The target is the bacterial putative addiction module antidote protein.

Target sequence: MAIKTKPFDIAEHLNTPEDIREFLKEAADTGDEVDFIHALNTAARAKGMSEVAREAGVTRASLYKSLADGGNPNFTTVSKVAKALGCKLSVA

Starting nanobody, numbered sequentially along its chain: QLQLVESGGGLVQAGGSLRLSCTASGSTKAMGWFRQGPGKEREFVAYISRTGRRIYYADSVKGRFTISRDNAKNTLYLQMNSLKSEDTAVYYCAAITGSRYDFDVWGKGTRVTVSS

Backbone model:
């Protein structure tokens, strides 16, 4: 396909803490943990990777690695990142 | 593999309304509508999450277009009201099916022409 395309990036549409919370909730509802890790990456880019790393108490490099494609963060990291994004993980 | 088939395009006068449909051959995650006007880049129109709880619109269509989905029928809709000549475009249905948040399946498009 040779059609010119403006990139679509969902992070550009996550403009408020409420946007981020609902986005992550939708991703969590799929039950696919790889989807959720990618959603955390997207939300972190929307808020700011450096800010999220600081609030989560991890280095920026560690955050990038944990949330990259193929990353496998431990639950503590996932919980801290979700909290930095304004969310709380729970069992419903 | 997954296929998206758009329908409902046509010729309509400015100020009119048109409803586009897109039938998916199986389940999807998020879906969206994109459009490409003559000589322009394909641009985002509207996004709807898998459950319908998250919906986003391009500023140019906000308040005039409504995206919705019926997951039981694997069908995506775009209600277009108050159409303008600048809405003339080929409209594409798109879906997210993989583990990334990229639209990875696209329909062939349906043409909408808005005459003044």
């Amino acid at each position: 396909m040779a059609i010119k395309t403006k990139p679509f990036d969902i992070a550009e549409h996550l403009n408020t803490p409420e946007d981020i919370r609902e986005f992550l909730k939708e991703a969590a509802d799929t039950g696919d943990e790889v989807d959720f890790i990618h959603a955390l990456n997207t939300a972190a880019r929307a808020k700011g990777m450096s800010e999220v790393a600081r609030e989560a108490g991890v280095t920026r490099a560690s955050l990038y690695k944990s949330l990259a494609d193929g990353g496998n963060p431990n639950f503590t990291t996932v919980s801290k990142v979700a909290k930095a994004l304004g969310c709380k993980l729970s069992v419903a | 593999q997954l296929q998206l088939v758009e329908s409902g395009g046509g010729l309509v006068q400015a100020g009119g309304s048109l409803r586009l449909s897109c039938t998916a051959s199986g389940s999807t995650k998020a879906m969206g509508w994109f459009r490409q006007g003559p000589g322009k880049e394909r641009e985002f129109v509207a996004y709807i999450s898998r459950t319908g709880r998250r919906i986003y619109y391009a500023d140019s269509v906000k308040g005039r277009f409504t995206i919705s989905r019926d997951n039981a029928k694997n069908t995506l809709y775009l209600q277009m009201n108050s159409l303008k000549s600048e809405d003339t475009a080929v409209y594409y249905c798109a879906a997210i099916t993989g583990s990334r948040y990229d639209f990875d399946v696209w329909g062939k498009g349906t043409r909408v022409t808005v005459s003044s």

All structures and outcomes here are predictions, with no binding measurements behind them.

The first variant, Thr28Ser/Tyr101Phe, ranked about level with the starting design, which remained the current lead. Binder position 28 made no lasting contact as either residue. At 101, phenylalanine lay against target Phe23, His38 and Ala39 just as tyrosine had, suggesting that the hydroxyl was dispensable.

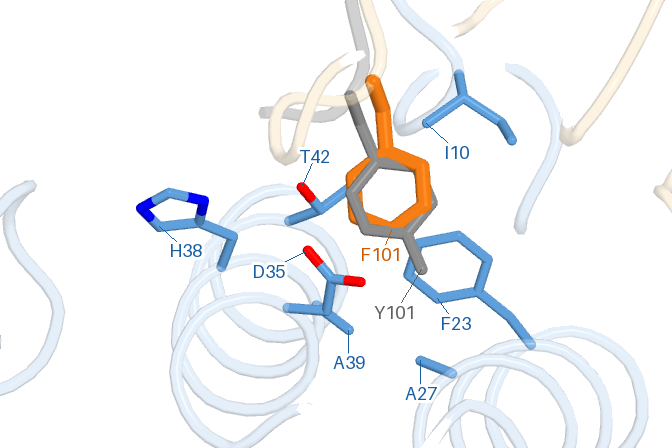
Tyr101Phe near target Phe23, His38 and Ala39, with the old side chain gray, the new one orange and target residues blue. Dashes in these pictures mark polar contacts in a single prediction; a bond that most other predictions lack is treated as absent in the text.

Ser49Asp/Phe103Asp ranked worse. Binder Ser49 had hydrogen-bonded to target Glu26, and Phe103 had rested on target Phe8, but the variant could not be placed reliably. A carboxylate beside a glutamate invites repulsion, and one against a phenyl ring is costly to desolvate, so either swap could have been responsible.

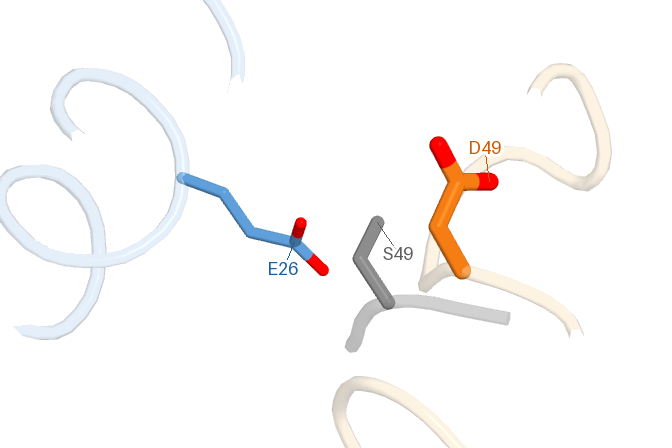
Ser49Asp beside target Glu26.

Arg54Leu was predicted to boost binding greatly and became the current lead. Arginine had contacted target Asp19 and Glu22, forming a salt bridge with Asp19; leucine settled against Glu22 and Phe23. Binder Arg53 also gained packing with target Glu22, and binder Tyr56 a hydrogen bond to target Asp19. Covering nonpolar surface on this acidic helix was apparently worth more than the charge pair.

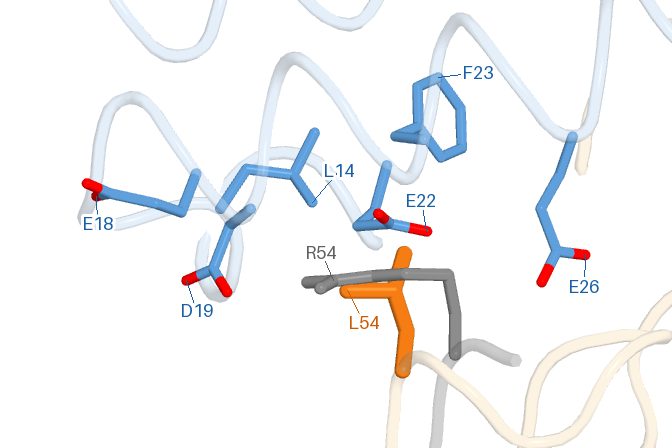
Arg54Leu among target Asp19, Glu22 and Phe23.

With Tyr47Ser, the modelled interface deteriorated sharply. The tyrosine had covered target Phe8 and Ile10, whereas serine only grazed Phe8. Binder Tyr56 also lost target Ile10. A small polar side chain probably left this hydrophobic patch poorly filled.

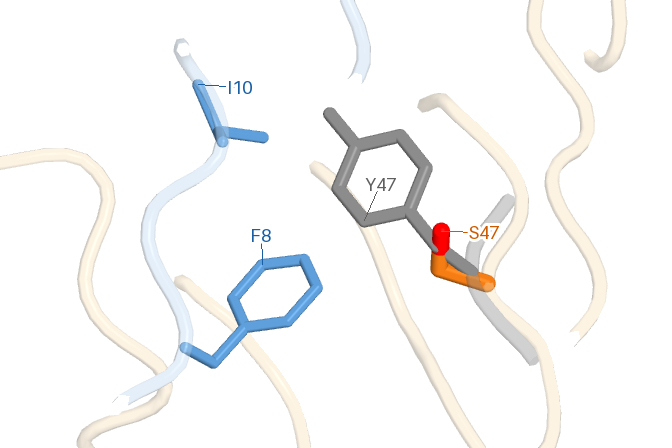
Tyr47Ser facing target Phe8 and Ile10.

Arg100Ser left the ranking essentially unchanged. Arginine had packed and formed a salt bridge with target Asp69, while serine merely brushed target His38. That charge pair seemed to contribute little, as is common when water competes for both partners.

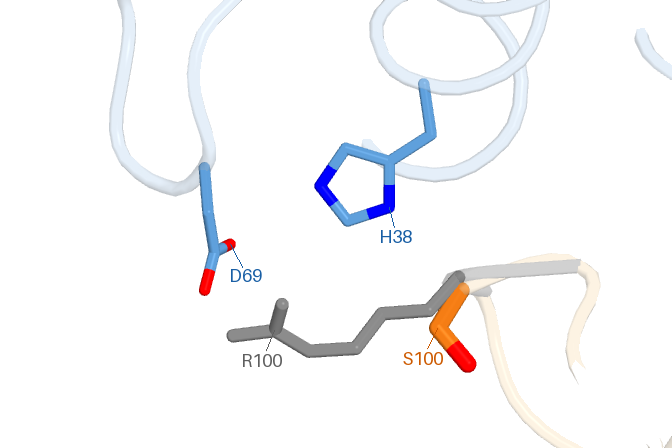
Arg100Ser with target His38 and Asp69.

Phe103Val was expected to hurt binding. Valine did not maintain the ring's contact with target Phe8, probably because it was too short. Elsewhere, despite some gains, binder Arg50 lost its backbone hydrogen bond to target Glu26, and binder Tyr101 came away from target His38.

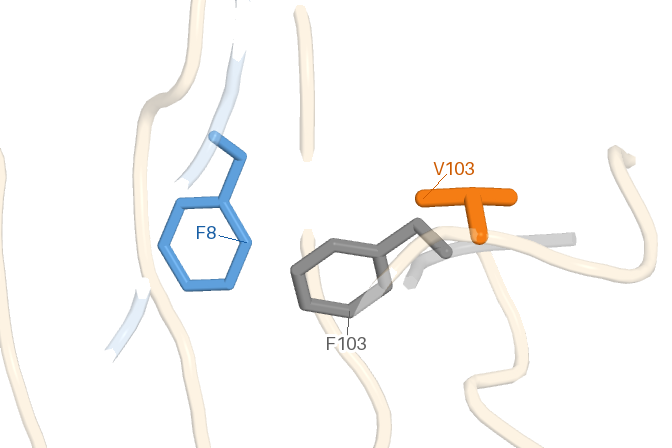
Phe103Val opposite target Phe8.

Ser99Thr ranked alongside the current lead. Threonine kept the backbone hydrogen bond to target His38 and traded serine's additional bond to that residue for packing against target Val34 and Asp35, apparently an even exchange.

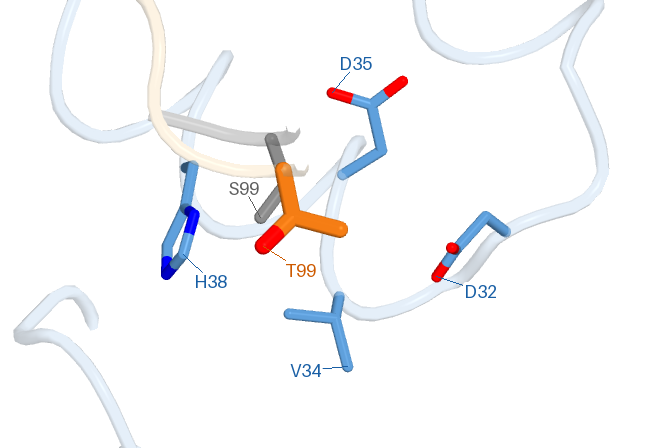
Ser99Thr near target Val34, Asp35 and His38.

Thr51Lys was expected neither to help nor to hurt. Lysine retained the packing and backbone hydrogen bond with target Glu26, lost threonine's side-chain bond to it, and reached target Asp29 to form a salt bridge. The new pairing may only have offset the lost bond.

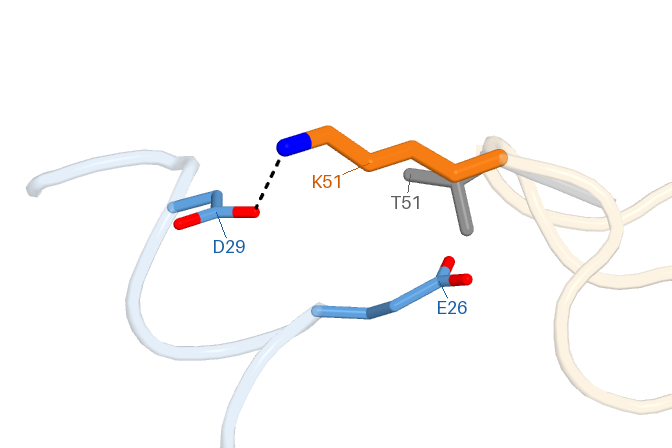
Thr51Lys beside target Glu26 and Asp29.

Ser49Ile was predicted to destabilize the complex. Isoleucine pressed against target Glu22 and Glu26 but could not replace serine's hydrogen bond to Glu26. Binder Tyr47 gained target His13, while binder Leu54 lost target Glu22 and binder Tyr56 lost target Ile10. Both the missing hydroxyl and the added bulk plausibly mattered.

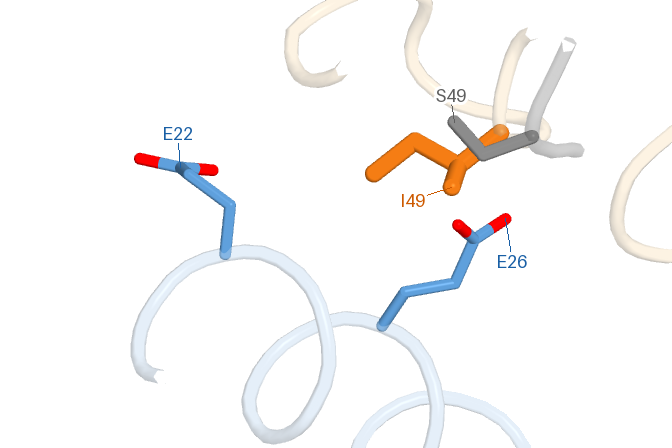
Ser49Ile with target Glu22 and Glu26.

Ser49Tyr/Ser99Lys ranked far worse. Tyrosine spread over target Ile10, Phe23 and Glu26, and lysine lay against target His38, but the serines' hydrogen bonds to Glu26 and His38 vanished. So did the bond from binder Arg50's backbone to target Glu26. Extra packing seemed a poor substitute, although the two swaps' shares could not be separated.

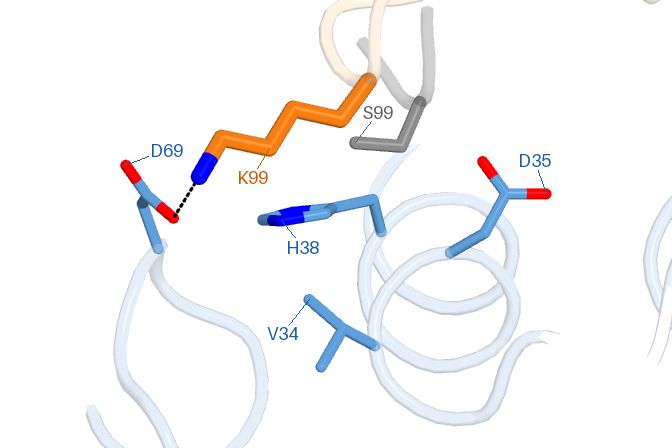
Ser99Lys near target Val34, Asp35, His38 and Asp69.

Leu54Ile/Arg100Asn was predicted to diminish binding severely. Isoleucine touched target Glu22 and Glu26 instead of Glu22 and Phe23, and the neighboring contacts gained with leucine disappeared. Asparagine exchanged the salt bridge with target Asp69 for a backbone hydrogen bond to target His38. Since position 100 had tolerated serine, isoleucine's branching near the backbone was the likelier, though unproven, cause.

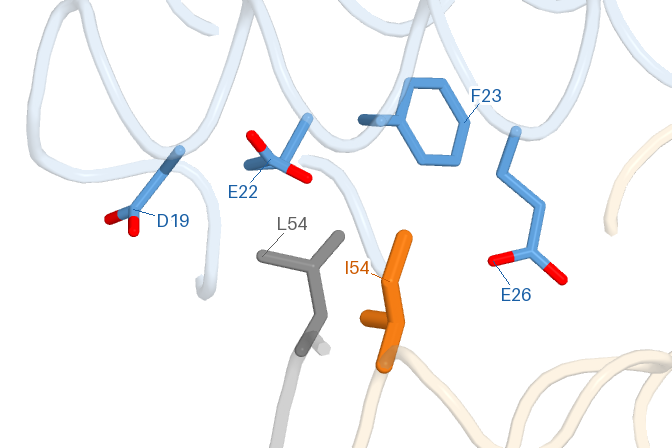
Leu54Ile among target Glu22, Phe23 and Glu26.

Ser99Asn made no appreciable difference to the ranking. Like threonine, asparagine gave up serine's side-chain bond to target His38, preserved the backbone one and leaned on target Val34 and Asp35. A main-chain interaction may explain why modest side-chain changes were tolerated.

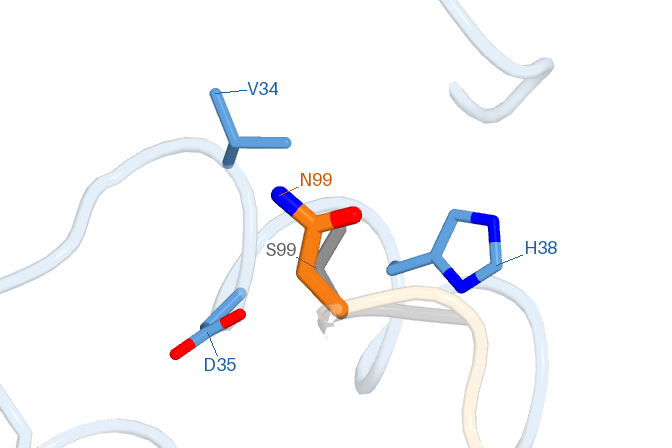
Ser99Asn beside target Val34, Asp35 and His38.

With Arg100Leu, the modelled interface held about steady. Leucine contacted target His38 and Asp69 without arginine's salt bridge to the latter, further evidence that this position did not need a charge.

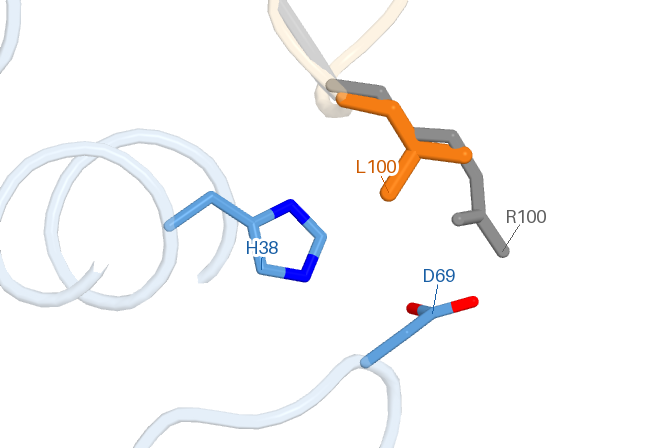
Arg100Leu near target His38 and Asp69.

Tyr56Leu ranked on a par with the current lead. Leucine kept the contact with target Ile10 but lost tyrosine's packing with target His13 and hydrogen bond to target Asp19. The contacts did not explain why these losses cost so little.

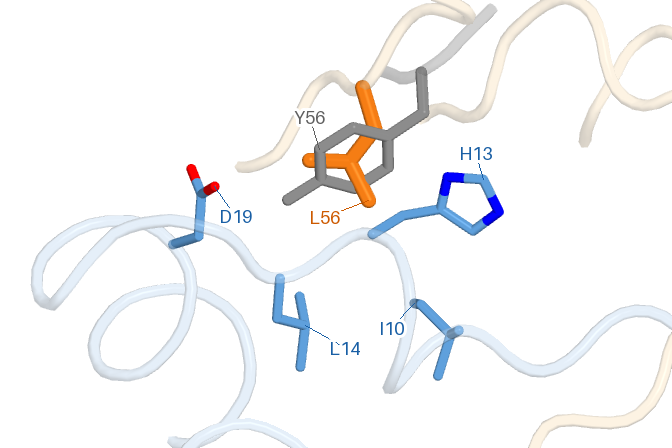
Tyr56Leu among target Ile10, His13, Leu14 and Asp19.

Tyr47Trp/Phe103Asp was predicted to destabilize the complex greatly. Tryptophan added target His13 to tyrosine's partners, Phe8 and Ile10, while aspartate lost phenylalanine's hold on target Phe8. The nanobody shifted, making some new contacts but pulling its Phe44 off target Phe8. Disruption of this aromatic cluster was a plausible cause, to which either swap could have contributed.

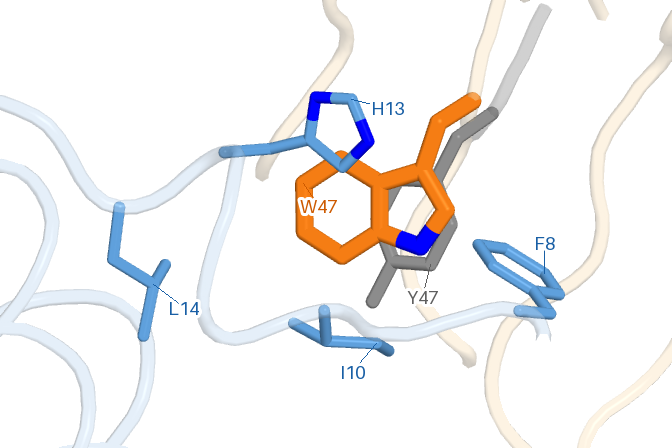
Tyr47Trp facing target Phe8, Ile10 and His13.

Arg100Asn/Phe103Tyr ranked worse. Asparagine lost target Asp69 and only skimmed target His38, while tyrosine still met target Phe8. Given the tolerance seen at 100, the added hydroxyl at 103 may have suited its nonpolar surroundings poorly, but the contacts did not settle this.

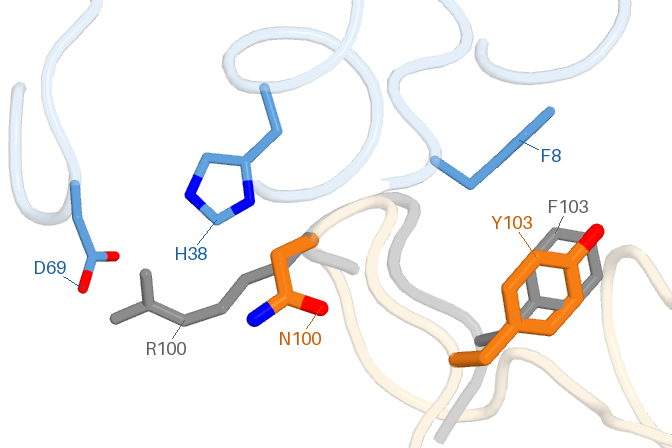
Arg100Asn/Phe103Tyr with target Phe8, His38 and Asp69.

Thr28Ser/Ala30Gly ranked better and became the current lead, retaining Arg54Leu. Neither position held a steady target contact before or after. Elsewhere, binder Phe34, Glu41 and Arg42 gained packing with target Thr5, Lys6 and Ile3, respectively, while binder Tyr47, Tyr56 and Arg100 lost packing with target Phe8, Ile10 and Asp69. The effect was presumably indirect, perhaps through added backbone freedom, and neither swap was tested alone.

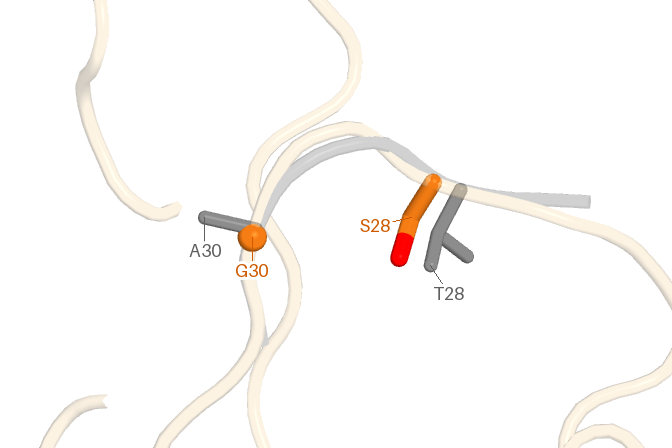
Thr28Ser/Ala30Gly, with no target residue near enough to draw.

With Ser49Thr/Leu54Tyr, the modelled interface deteriorated drastically. Threonine preserved the hydrogen bond to target Glu26. Leucine had touched target Asp19, Glu22 and Phe23 in the current lead; tyrosine kept the first two but met target Leu14 instead of Phe23. Losing Phe23 echoed the variant containing Leu54Ile, although crowding at binder position 49 could also have contributed.

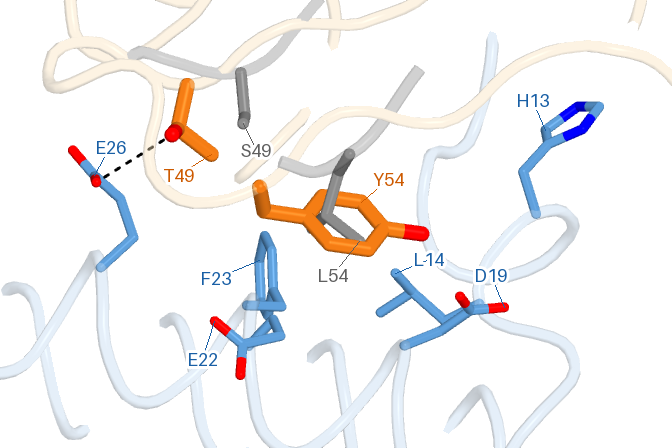
Ser49Thr/Leu54Tyr near target Leu14, Asp19, Glu22, Phe23 and Glu26.

The best design overall was Thr28Ser/Ala30Gly/Arg54Leu. It ranked far better than the start, and its interface was predicted with moderate confidence.

Final sequence: QLQLVESGGGLVQAGGSLRLSCTASGSSKGMGWFRQGPGKEREFVAYISRTGRLIYYADSVKGRFTISRDNAKNTLYLQMNSLKSEDTAVYYCAAITGSRYDFDVWGKGTRVTVSS

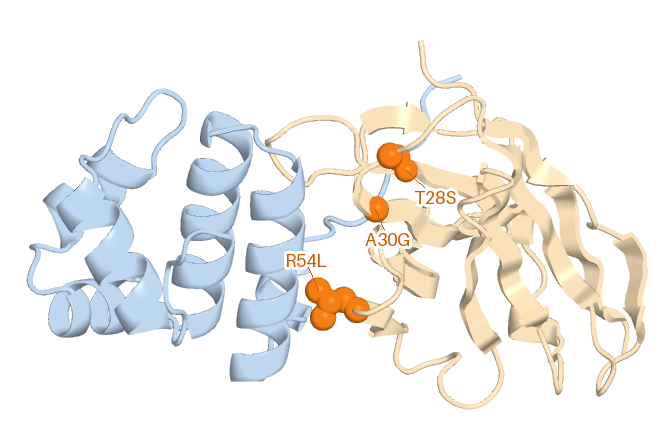
The final complex, with the target pale blue, the binder pale orange and side chains that differ from the start as orange spheres.

Against this target, the predictions favored well-fitted nonpolar side chains at two patches. Target Phe23 was met by leucine at binder position 54, the largest gain, and by an aromatic ring at 101. Target Phe8 and Ile10 were covered by binder Tyr47 and Phe103, both costly to shrink, alongside the untested Phe34 and Phe44. Binder position 49 did best as a small hydrogen-bonding serine facing target Glu26, and the binder's Ser28/Gly30 pair was favored without steady contact of its own. Backbone hydrogen bonds from binder Arg42 to target Lys4 and Lys6, and a salt bridge from binder Lys29 to target Asp35, were also present but never probed.

Binder positions 51, 56, 99 and 100 tolerated the single swaps tried, and adding or removing a salt bridge there changed little. The predictions disfavored variants that enlarged position 49, replaced Leu54 with a side chain that missed target Phe23, or put small or charged residues into the aromatic cluster around target Phe8.